# Side-chain swaps in a nanobody against a methyltransferase-domain protein

The target is Methylated-DNA-[protein]-cysteine S-methyltransferase DNA binding domain-containing protein.

Target sequence: MVLHTDFAGIKTGTTMYIGSPGTIANYISRIPMGEVRSIERMRNELARKNEAQATCPVTTAIYLKVVAEVALSDLAEGKSSAQVVPFWRVIEPNSKIAKKLSCDSQVIEHYRLLERADPA

Starting nanobody, numbered sequentially along the chain: ELQLVESGGGLVQAGGSLTVSCAASGRSIRNYDMGWSRQAPGKERELVAVITSGGRTKYADTVKGRFTISRDNAKNTLYLQMNSLKPEDTAMYYCAAFGILEVNKNYWGQGTQVTVSG

Predicted starting complex, target first:
């Protein structure tokens, strides 16, 4: 998709990848345990993978929230952290998006800490 | 409803030790991952220690080797032993329960103040 006007800080003429919640979920599911990725890094890597110059920050945020809320619902239904999309590897504990989730922001910090490797 | 009350905070000299406790009521903590968070003035809350329902422990790098989290499910109590305290450890310390079945609802205490003077 090519922008015909400036949008969300992205200039006219930029090719833009507009993914889906599934695309976001697949990206996050490939982040190894104990590693994290910023939303900005995820957006850049998704753009490159799809031969685009940018991703849409607005739709990315919306889809990321959808992915996180599905994972939270799955956890509430009794699935383990290994069985859900590990959204805590992208969403920062005290970020704006974390504060909009149906969970305490410390949930993200909790899972991130549990995934850290201990020295032997 | 699970309720958490911290105690044991106080003033301690740098290099000293202190144990803070978290008494739980209303529900057993047996099925909860438990943790200690701290918040210094002007800073965001930091999770410094966690202990799973199965007893596995993890620590933030800032406290590893100095702090020990433990739980006594029979007494419904969580502990944090803090050794080799530094002025940087000065904060309000909060007990937390992370519900496995209520992942959207964490439980917090009101906090206990730990002040480390240098």
């Amino acid at each position: 998709m090519v922008l015909h006007t400036d949008f969300a800080g992205i200039k006219t003429g930029t090719t833009m990848y507009i993914g889906s919640p599934g695309t976001i979920a697949n990206y996050i599911s490939r982040i190894p345990m104990g590693e994290v990725r910023s939303i900005e890094r995820m957006r850049n890597e998704l753009a490159r993978k799809n031969e685009a110059q940018a991703t849409c920050p607005v739709t990315t945020a919306i889809y990321l929230k959808v992915v996180a809320e599905v994972a939270l619902s799955d956890l509430a239904e009794g699935k383990s952290s290994a069985q859900v999309v590990p959204f805590w590897r992208v969403i920062e504990p005290n970020s704006k998006i974390a504060k909009k989730l149906s969970c305490d922001s410390q949930v993200i910090e909790h899972y991130r800490l549990l995934e850290r490797a201990d020295p032997a | 409803e699970l309720q958490l009350v911290e105690s044991g905070g106080g003033l301690v000299q740098a290099g000293g030790s202190l144990t803070v406790s978290c008494a739980a009521s209303g529900r057993s903590i047996r099925n909860y991952d438990m943790g200690w968070s701290r918040q210094a003035p002007g800073k965001e809350r930091e999770l410094v220690a966690v202990i799973t329902s199965g007893g596995r422990t993890k620590y933030a790098d800032t406290v590893k080797g100095r702090f020990t989290i433990s739980r006594d499910n029979a007494k419904n109590t969580l502990y944090l032993q803090m050794n080799s305290l530094k002025p940087e450890d000065t904060a309000m310390y909060y007990c937390a329960a992370f519900g496995i079945l209520e992942v959207n609802k964490n439980y917090w205490g009101q906090g206990t103040q730990v002040t480390v003077s240098g």

All structures and binding outcomes here are computer predictions, not measurements.

## Trial 1: p.Lys58Met

The starting nanobody is our first reference, the design to beat. Its CDR2 residue Lys58 rests against target Leu113, Leu114 and Asp118, hydrogen-bonds to the Arg116 backbone and forms a salt bridge with Asp118.

So here's the deal with this variant: it is predicted to bind worse. It has no reliably modelled complex, so the loss of lysine's polar tip is only a possible cause.

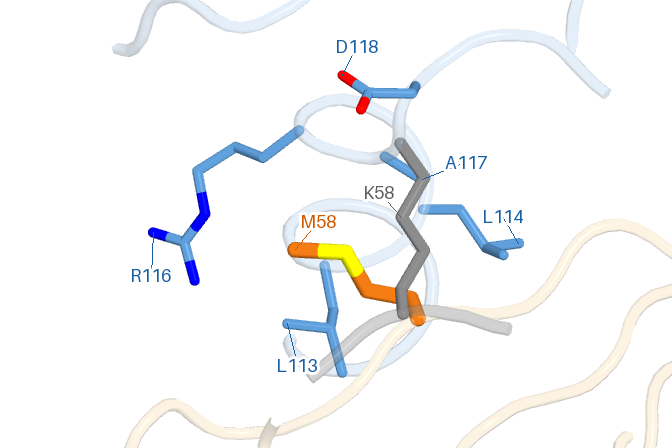
The p.Lys58Met swap, with the old side chain gray, the new one orange, and target residues including Leu113, Arg116 and Asp118 blue. These views use one predicted model apiece and draw its polar contacts as dashes; a bond that most other predictions lack is treated as absent in the text.

## Trial 2: p.Phe98Thr

Binder Phe98, in CDR3, lies against target Gln106 and His110. Here's the takeaway for threonine: predicted binding deteriorates.

The variant's placement is uncertain, but a short polar side chain probably cannot cover the surface that the ring does.

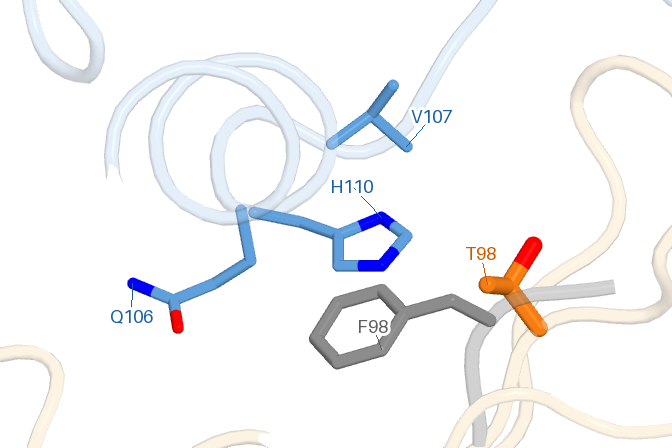
The p.Phe98Thr variant laid onto the reference pose, beside target Gln106, Val107 and His110.

## Trial 3: p.Phe98Ser

Serine now replaces the same binder ring beside target Gln106 and His110. Flagging this one as probably looser than the reference, going by the prediction.

Again there is no trustworthy pose to inspect. Serine is smaller than threonine, so lost packing is a reasonable guess for both.

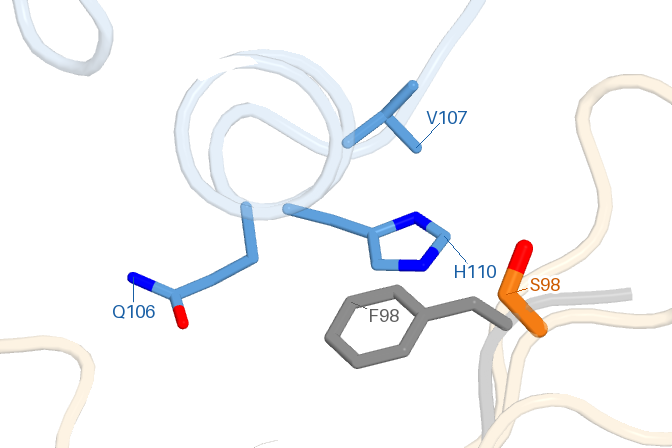
The p.Phe98Ser variant laid onto the reference pose, beside target Gln106, Val107 and His110.

## Trial 4: p.Asn106Asp

Binder Asn106, in CDR3, sits against target Asp104. When aspartate is introduced here, predicted binding declines.

The new contacts can't be assigned with confidence. Since the swap keeps the shape and adds a negative charge, repulsion from the target's aspartate is the likely problem.

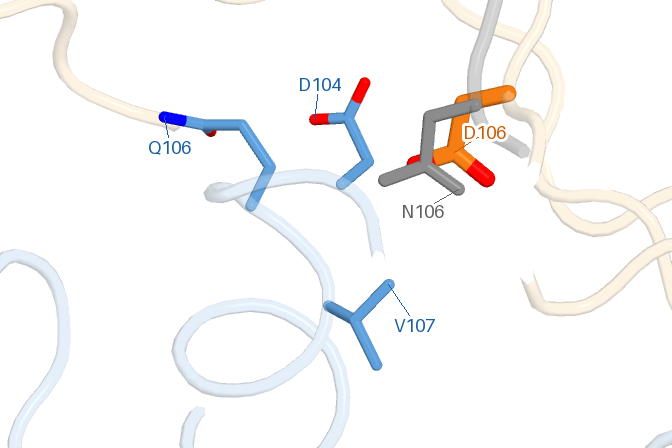
The p.Asn106Asp swap near target Asp104, Gln106 and Val107.

## Trial 5: p.Ile100Tyr

Binder Ile100, in CDR3, only grazes target Leu75. The tyrosine variant is about level with the reference in predicted binding and is not kept.

Tyrosine makes the same glancing contact, which suggests that the extra bulk has little to work with.

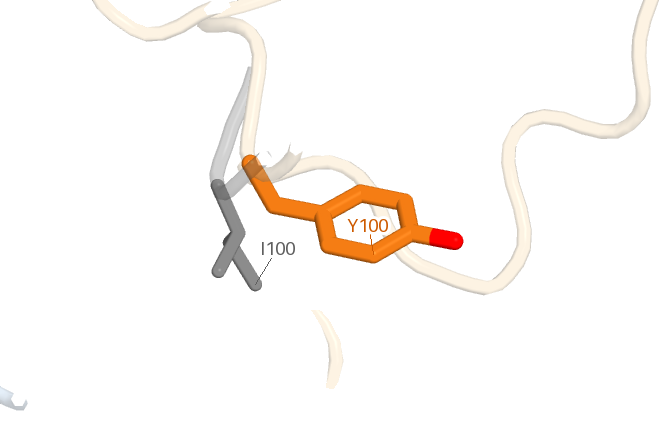
The p.Ile100Tyr swap, with no target residue close enough to draw.

## Trial 6: p.Leu101Gly

Next along the loop, binder Leu101 just brushes target Ala76. So here's the deal with glycine: it is expected to bind about the same, and the reference stays.

Gly101 lightly touches target Leu75 and Ala76. The leucine side chain apparently contributes little.

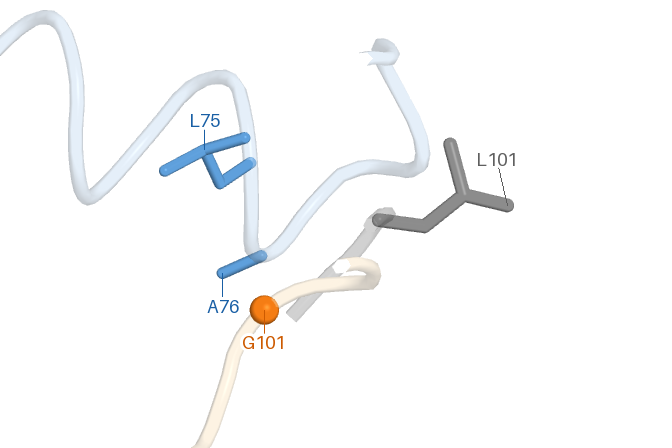
The p.Leu101Gly swap near target Leu75 and Ala76, with the old binder laid onto the new pose.

## Trial 7: p.Asn106Val

This swap puts valine in place of binder Asn106, against target Asp104. Here's the takeaway: predicted binding improves greatly, and the variant becomes the reference.

Val106 still contacts target Asp104, while binder Asn104 gains a backbone-to-backbone hydrogen bond with that same aspartate. Valine's branched side chain favors an extended backbone, so it may hold CDR3 in a shape suited to this pairing, without the charge that aspartate brings.

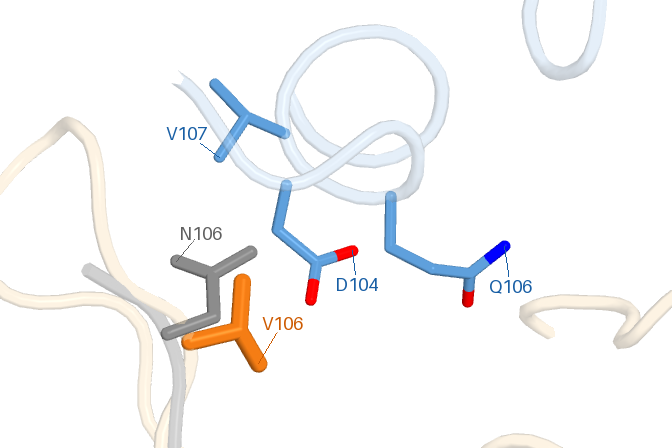
The p.Asn106Val swap near target Asp104, Gln106 and Val107.

## Trial 8: p.Lys58Tyr

In the new reference, binder Lys58 contacts target Leu113 and Leu114 and hydrogen-bonds to the Arg116 backbone. Flagging tyrosine as probably looser in the modelled complex, so lysine stays.

The ring keeps the leucine contacts but lacks the hydrogen bond. That loss may matter, or the rigid ring may simply fit less comfortably.

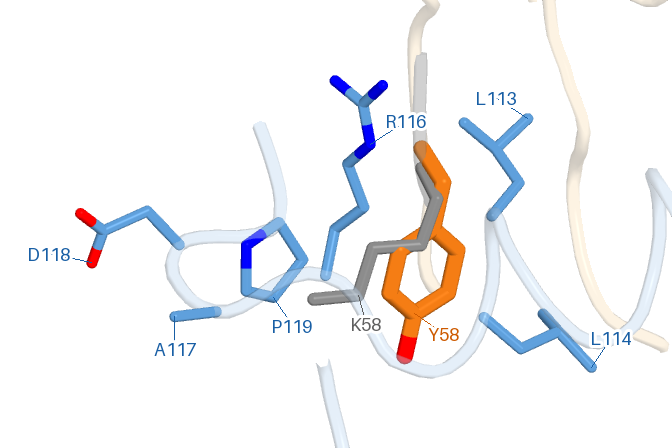
The p.Lys58Tyr swap near target Leu113, Leu114, Arg116 and Asp118.

## Trial 9: p.Phe98Tyr

This swap adds a hydroxyl to binder Phe98, whose ring meets target Gln106 and His110. When it is introduced into the reference, predicted binding declines sharply.

Tyr98 keeps target His110 but loses Gln106, and a new contact between binder Asn104 and target Leu72 does not compensate. The site probably has little room for a polar group at the ring's tip. Together with threonine and serine, this suggests that both size and nonpolar character matter.

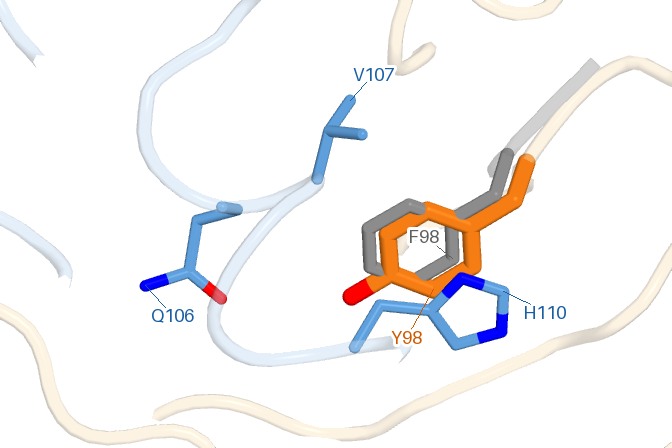
The p.Phe98Tyr swap near target Gln106, Val107 and His110.

## Trial 10: p.Asn104Trp

Binder Asn104, in CDR3, touches target Ser102 and Cys103 and pairs its backbone with that of target Asp104. The tryptophan variant is predicted to be a stronger binder and takes over as the reference.

Trp104 keeps the Cys103 contact and the backbone bond but loses Ser102. Elsewhere, binder Arg45 gains contact with target Gln106. A small shift in docking may help, but the local contacts don't explain the gain.

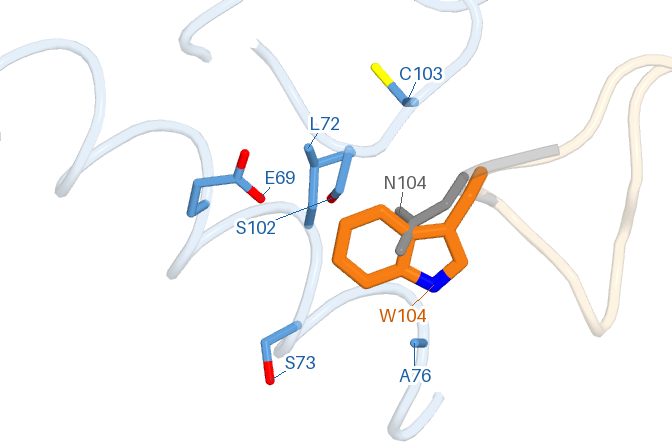
The p.Asn104Trp swap near target Leu72, Ser73, Ser102 and Cys103.

## Trial 11: p.Val103Gly

Binder Val103, in CDR3, nestles against Leu75 and Ala76 on a target helix. So here's the deal with glycine: predicted binding is worse, and valine stays.

Gly103 only skims target Ser102. Binder Ile100 and Leu101 settle onto target Leu75 and Ala76, and binder Trp104 hydrogen-bonds to the target Leu72 backbone. However, binder Trp104 and Trp108 lose their hydrogen bonds to target Asp104, and binder Arg45 no longer packs against target Gln106. Valine likely anchors the loop, whereas flexible glycine lets it slip.

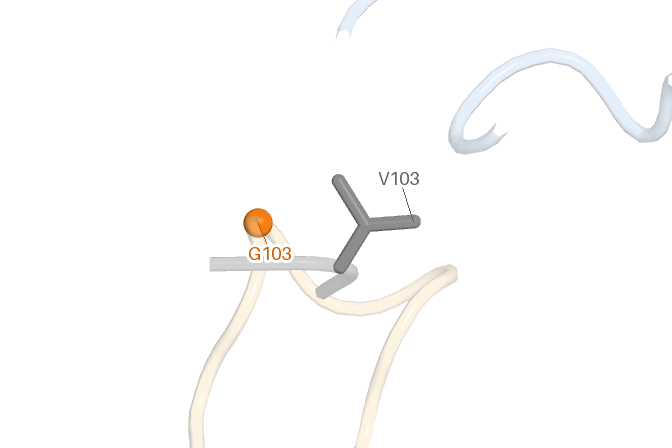
The p.Val103Gly swap, with the old binder laid onto the new pose and no target residue close enough to draw.

## Trial 12: p.Lys58Val

Binder Lys58 still lies along target Leu113 and Leu114 and bonds to the Arg116 backbone. Here's the takeaway for valine: computed binding holds steady, and the reference is unchanged.

Val58 touches target Leu113 and Ala117, and binder Val50 picks up target His110. The hydrogen bond therefore looks dispensable here. Compact valine may offset its loss through packing in a way that methionine and tyrosine, tried in earlier references, do not.

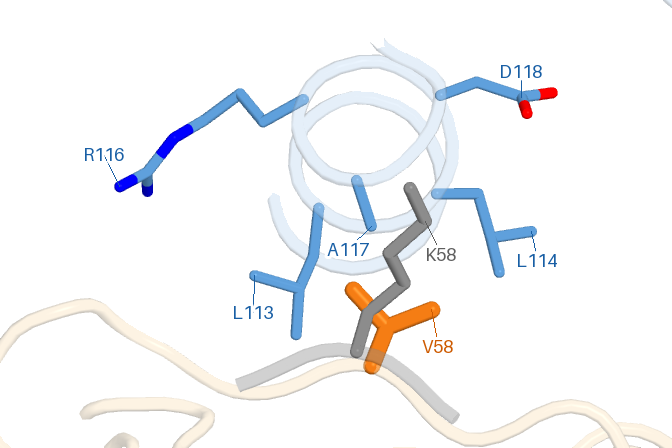
The p.Lys58Val swap near target Leu113, Leu114, Arg116 and Ala117.

## Trial 13: p.Trp104Arg

Binder Trp104 contacts target Cys103 and holds the backbone bond to target Asp104. Flagging arginine as probably tighter, according to the prediction, which makes this variant the reference.

Arg104 retains those interactions, adds packing against target Leu72 and Ser102, and hydrogen-bonds to Ser73 and Ser102. Its long stem and hydrogen-bonding tip seem well suited to bridging the target's helix and neighboring loop.

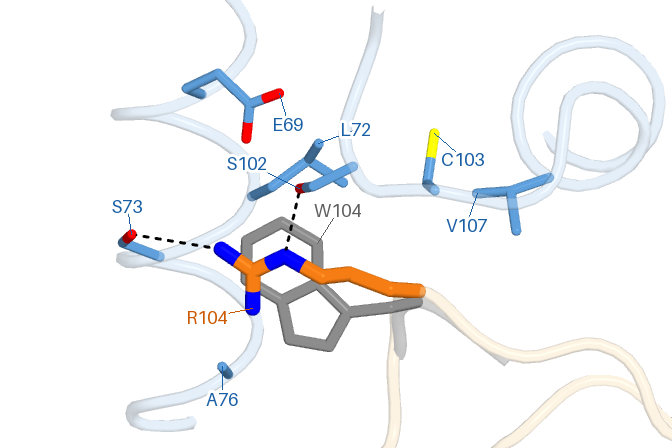
The p.Trp104Arg swap near target Leu72, Ser73, Ser102 and Cys103.

## Trial 14: p.Arg104Ser

Serine replaces binder Arg104, which spans target Leu72, Ser73, Ser102 and Cys103. When this swap enters the reference, predicted binding declines, so arginine stays.

Ser104 keeps only the Cys103 contact and the backbone bond to target Asp104. Being polar is apparently not enough without arginine's reach.

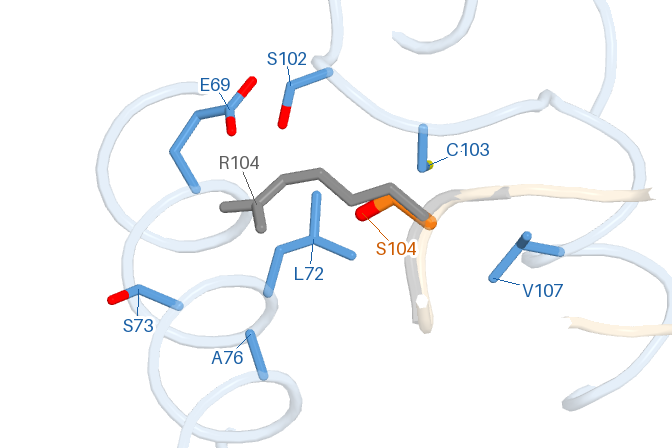
The p.Arg104Ser swap near target Leu72, Ser73, Ser102 and Cys103.

## Trial 15: p.Asp33Thr

Binder Asp33, in CDR1, leans on target His110 and hydrogen-bonds to it. The threonine variant is essentially no different in predicted binding and is not carried forward.

Thr33 makes only faint contact with target His110 and Leu114. The lost bond may be worth little, perhaps because aspartate must shed water to form it.

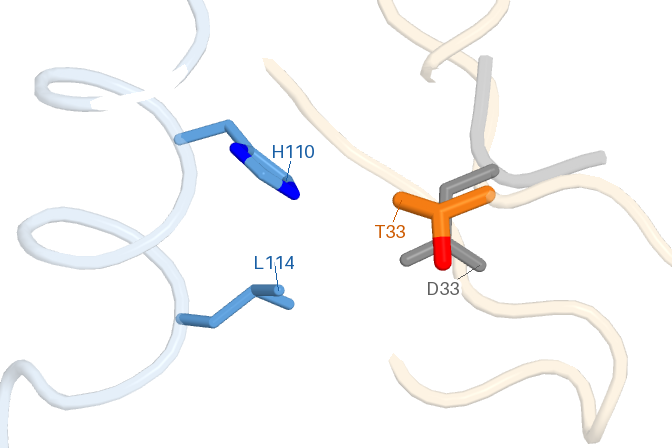
The p.Asp33Thr swap near target His110 and Leu114.

## Trial 16: p.Thr57Lys

Binder Thr57, in CDR2, scarcely reaches target Asp118. So here's the deal with lysine: it is predicted to bind about the same, and threonine stays.

Lys57 finds no lasting partner on the target. Despite the nearby negative charge, it probably points into solvent.

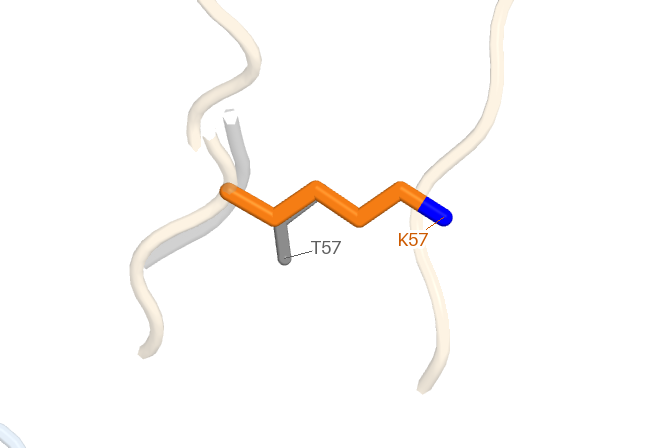
The p.Thr57Lys swap, with no target residue close enough to draw.

## Overall best: p.Asn104Arg/p.Asn106Val

This design is predicted to bind far better than the starting nanobody, and its interface is modelled with confidence.

Final sequence: ELQLVESGGGLVQAGGSLTVSCAASGRSIRNYDMGWSRQAPGKERELVAVITSGGRTKYADTVKGRFTISRDNAKNTLYLQMNSLKPEDTAMYYCAAFGILEVRKVYWGQGTQVTVSG

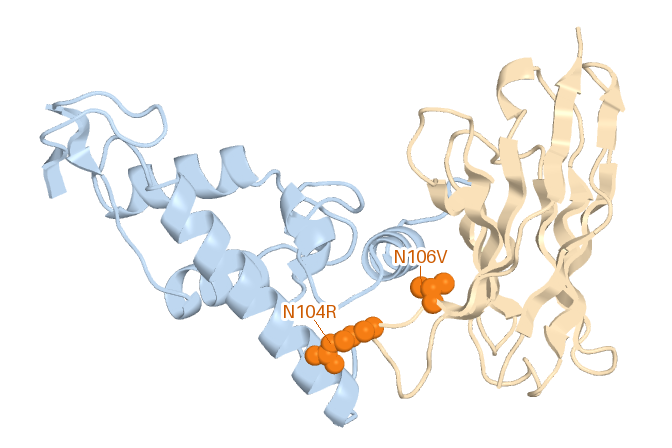
The whole complex, with the target pale blue, the binder pale orange and the p.Asn104Arg/p.Asn106Val side chains as orange spheres.

## What this target wants from a binder

The predictions favor a well-anchored CDR3. That means a small, branched, uncharged residue at binder position 106, beside target Asp104, and a long hydrogen-bond donor at binder position 104 to reach target Ser73 and Ser102. They also favor keeping binder Val103 on target Leu75 and Ala76, and binder Phe98 on target Gln106 and His110.

Outside CDR3, lysine or valine suits binder position 58, against target Leu113. The modelled interface also uses the framework, although no swap tests it: binder Leu47 meets target Glu109, His110 and Leu113, and binder Trp108 meets target Asp104 and Gln106.

On the binder, the predictions argue against aspartate at 106, serine at 104, glycine at 103, methionine or tyrosine at 58, and small polar residues or especially tyrosine at 98. The swaps tried at 33, 57, 100 and 101 make little predicted difference.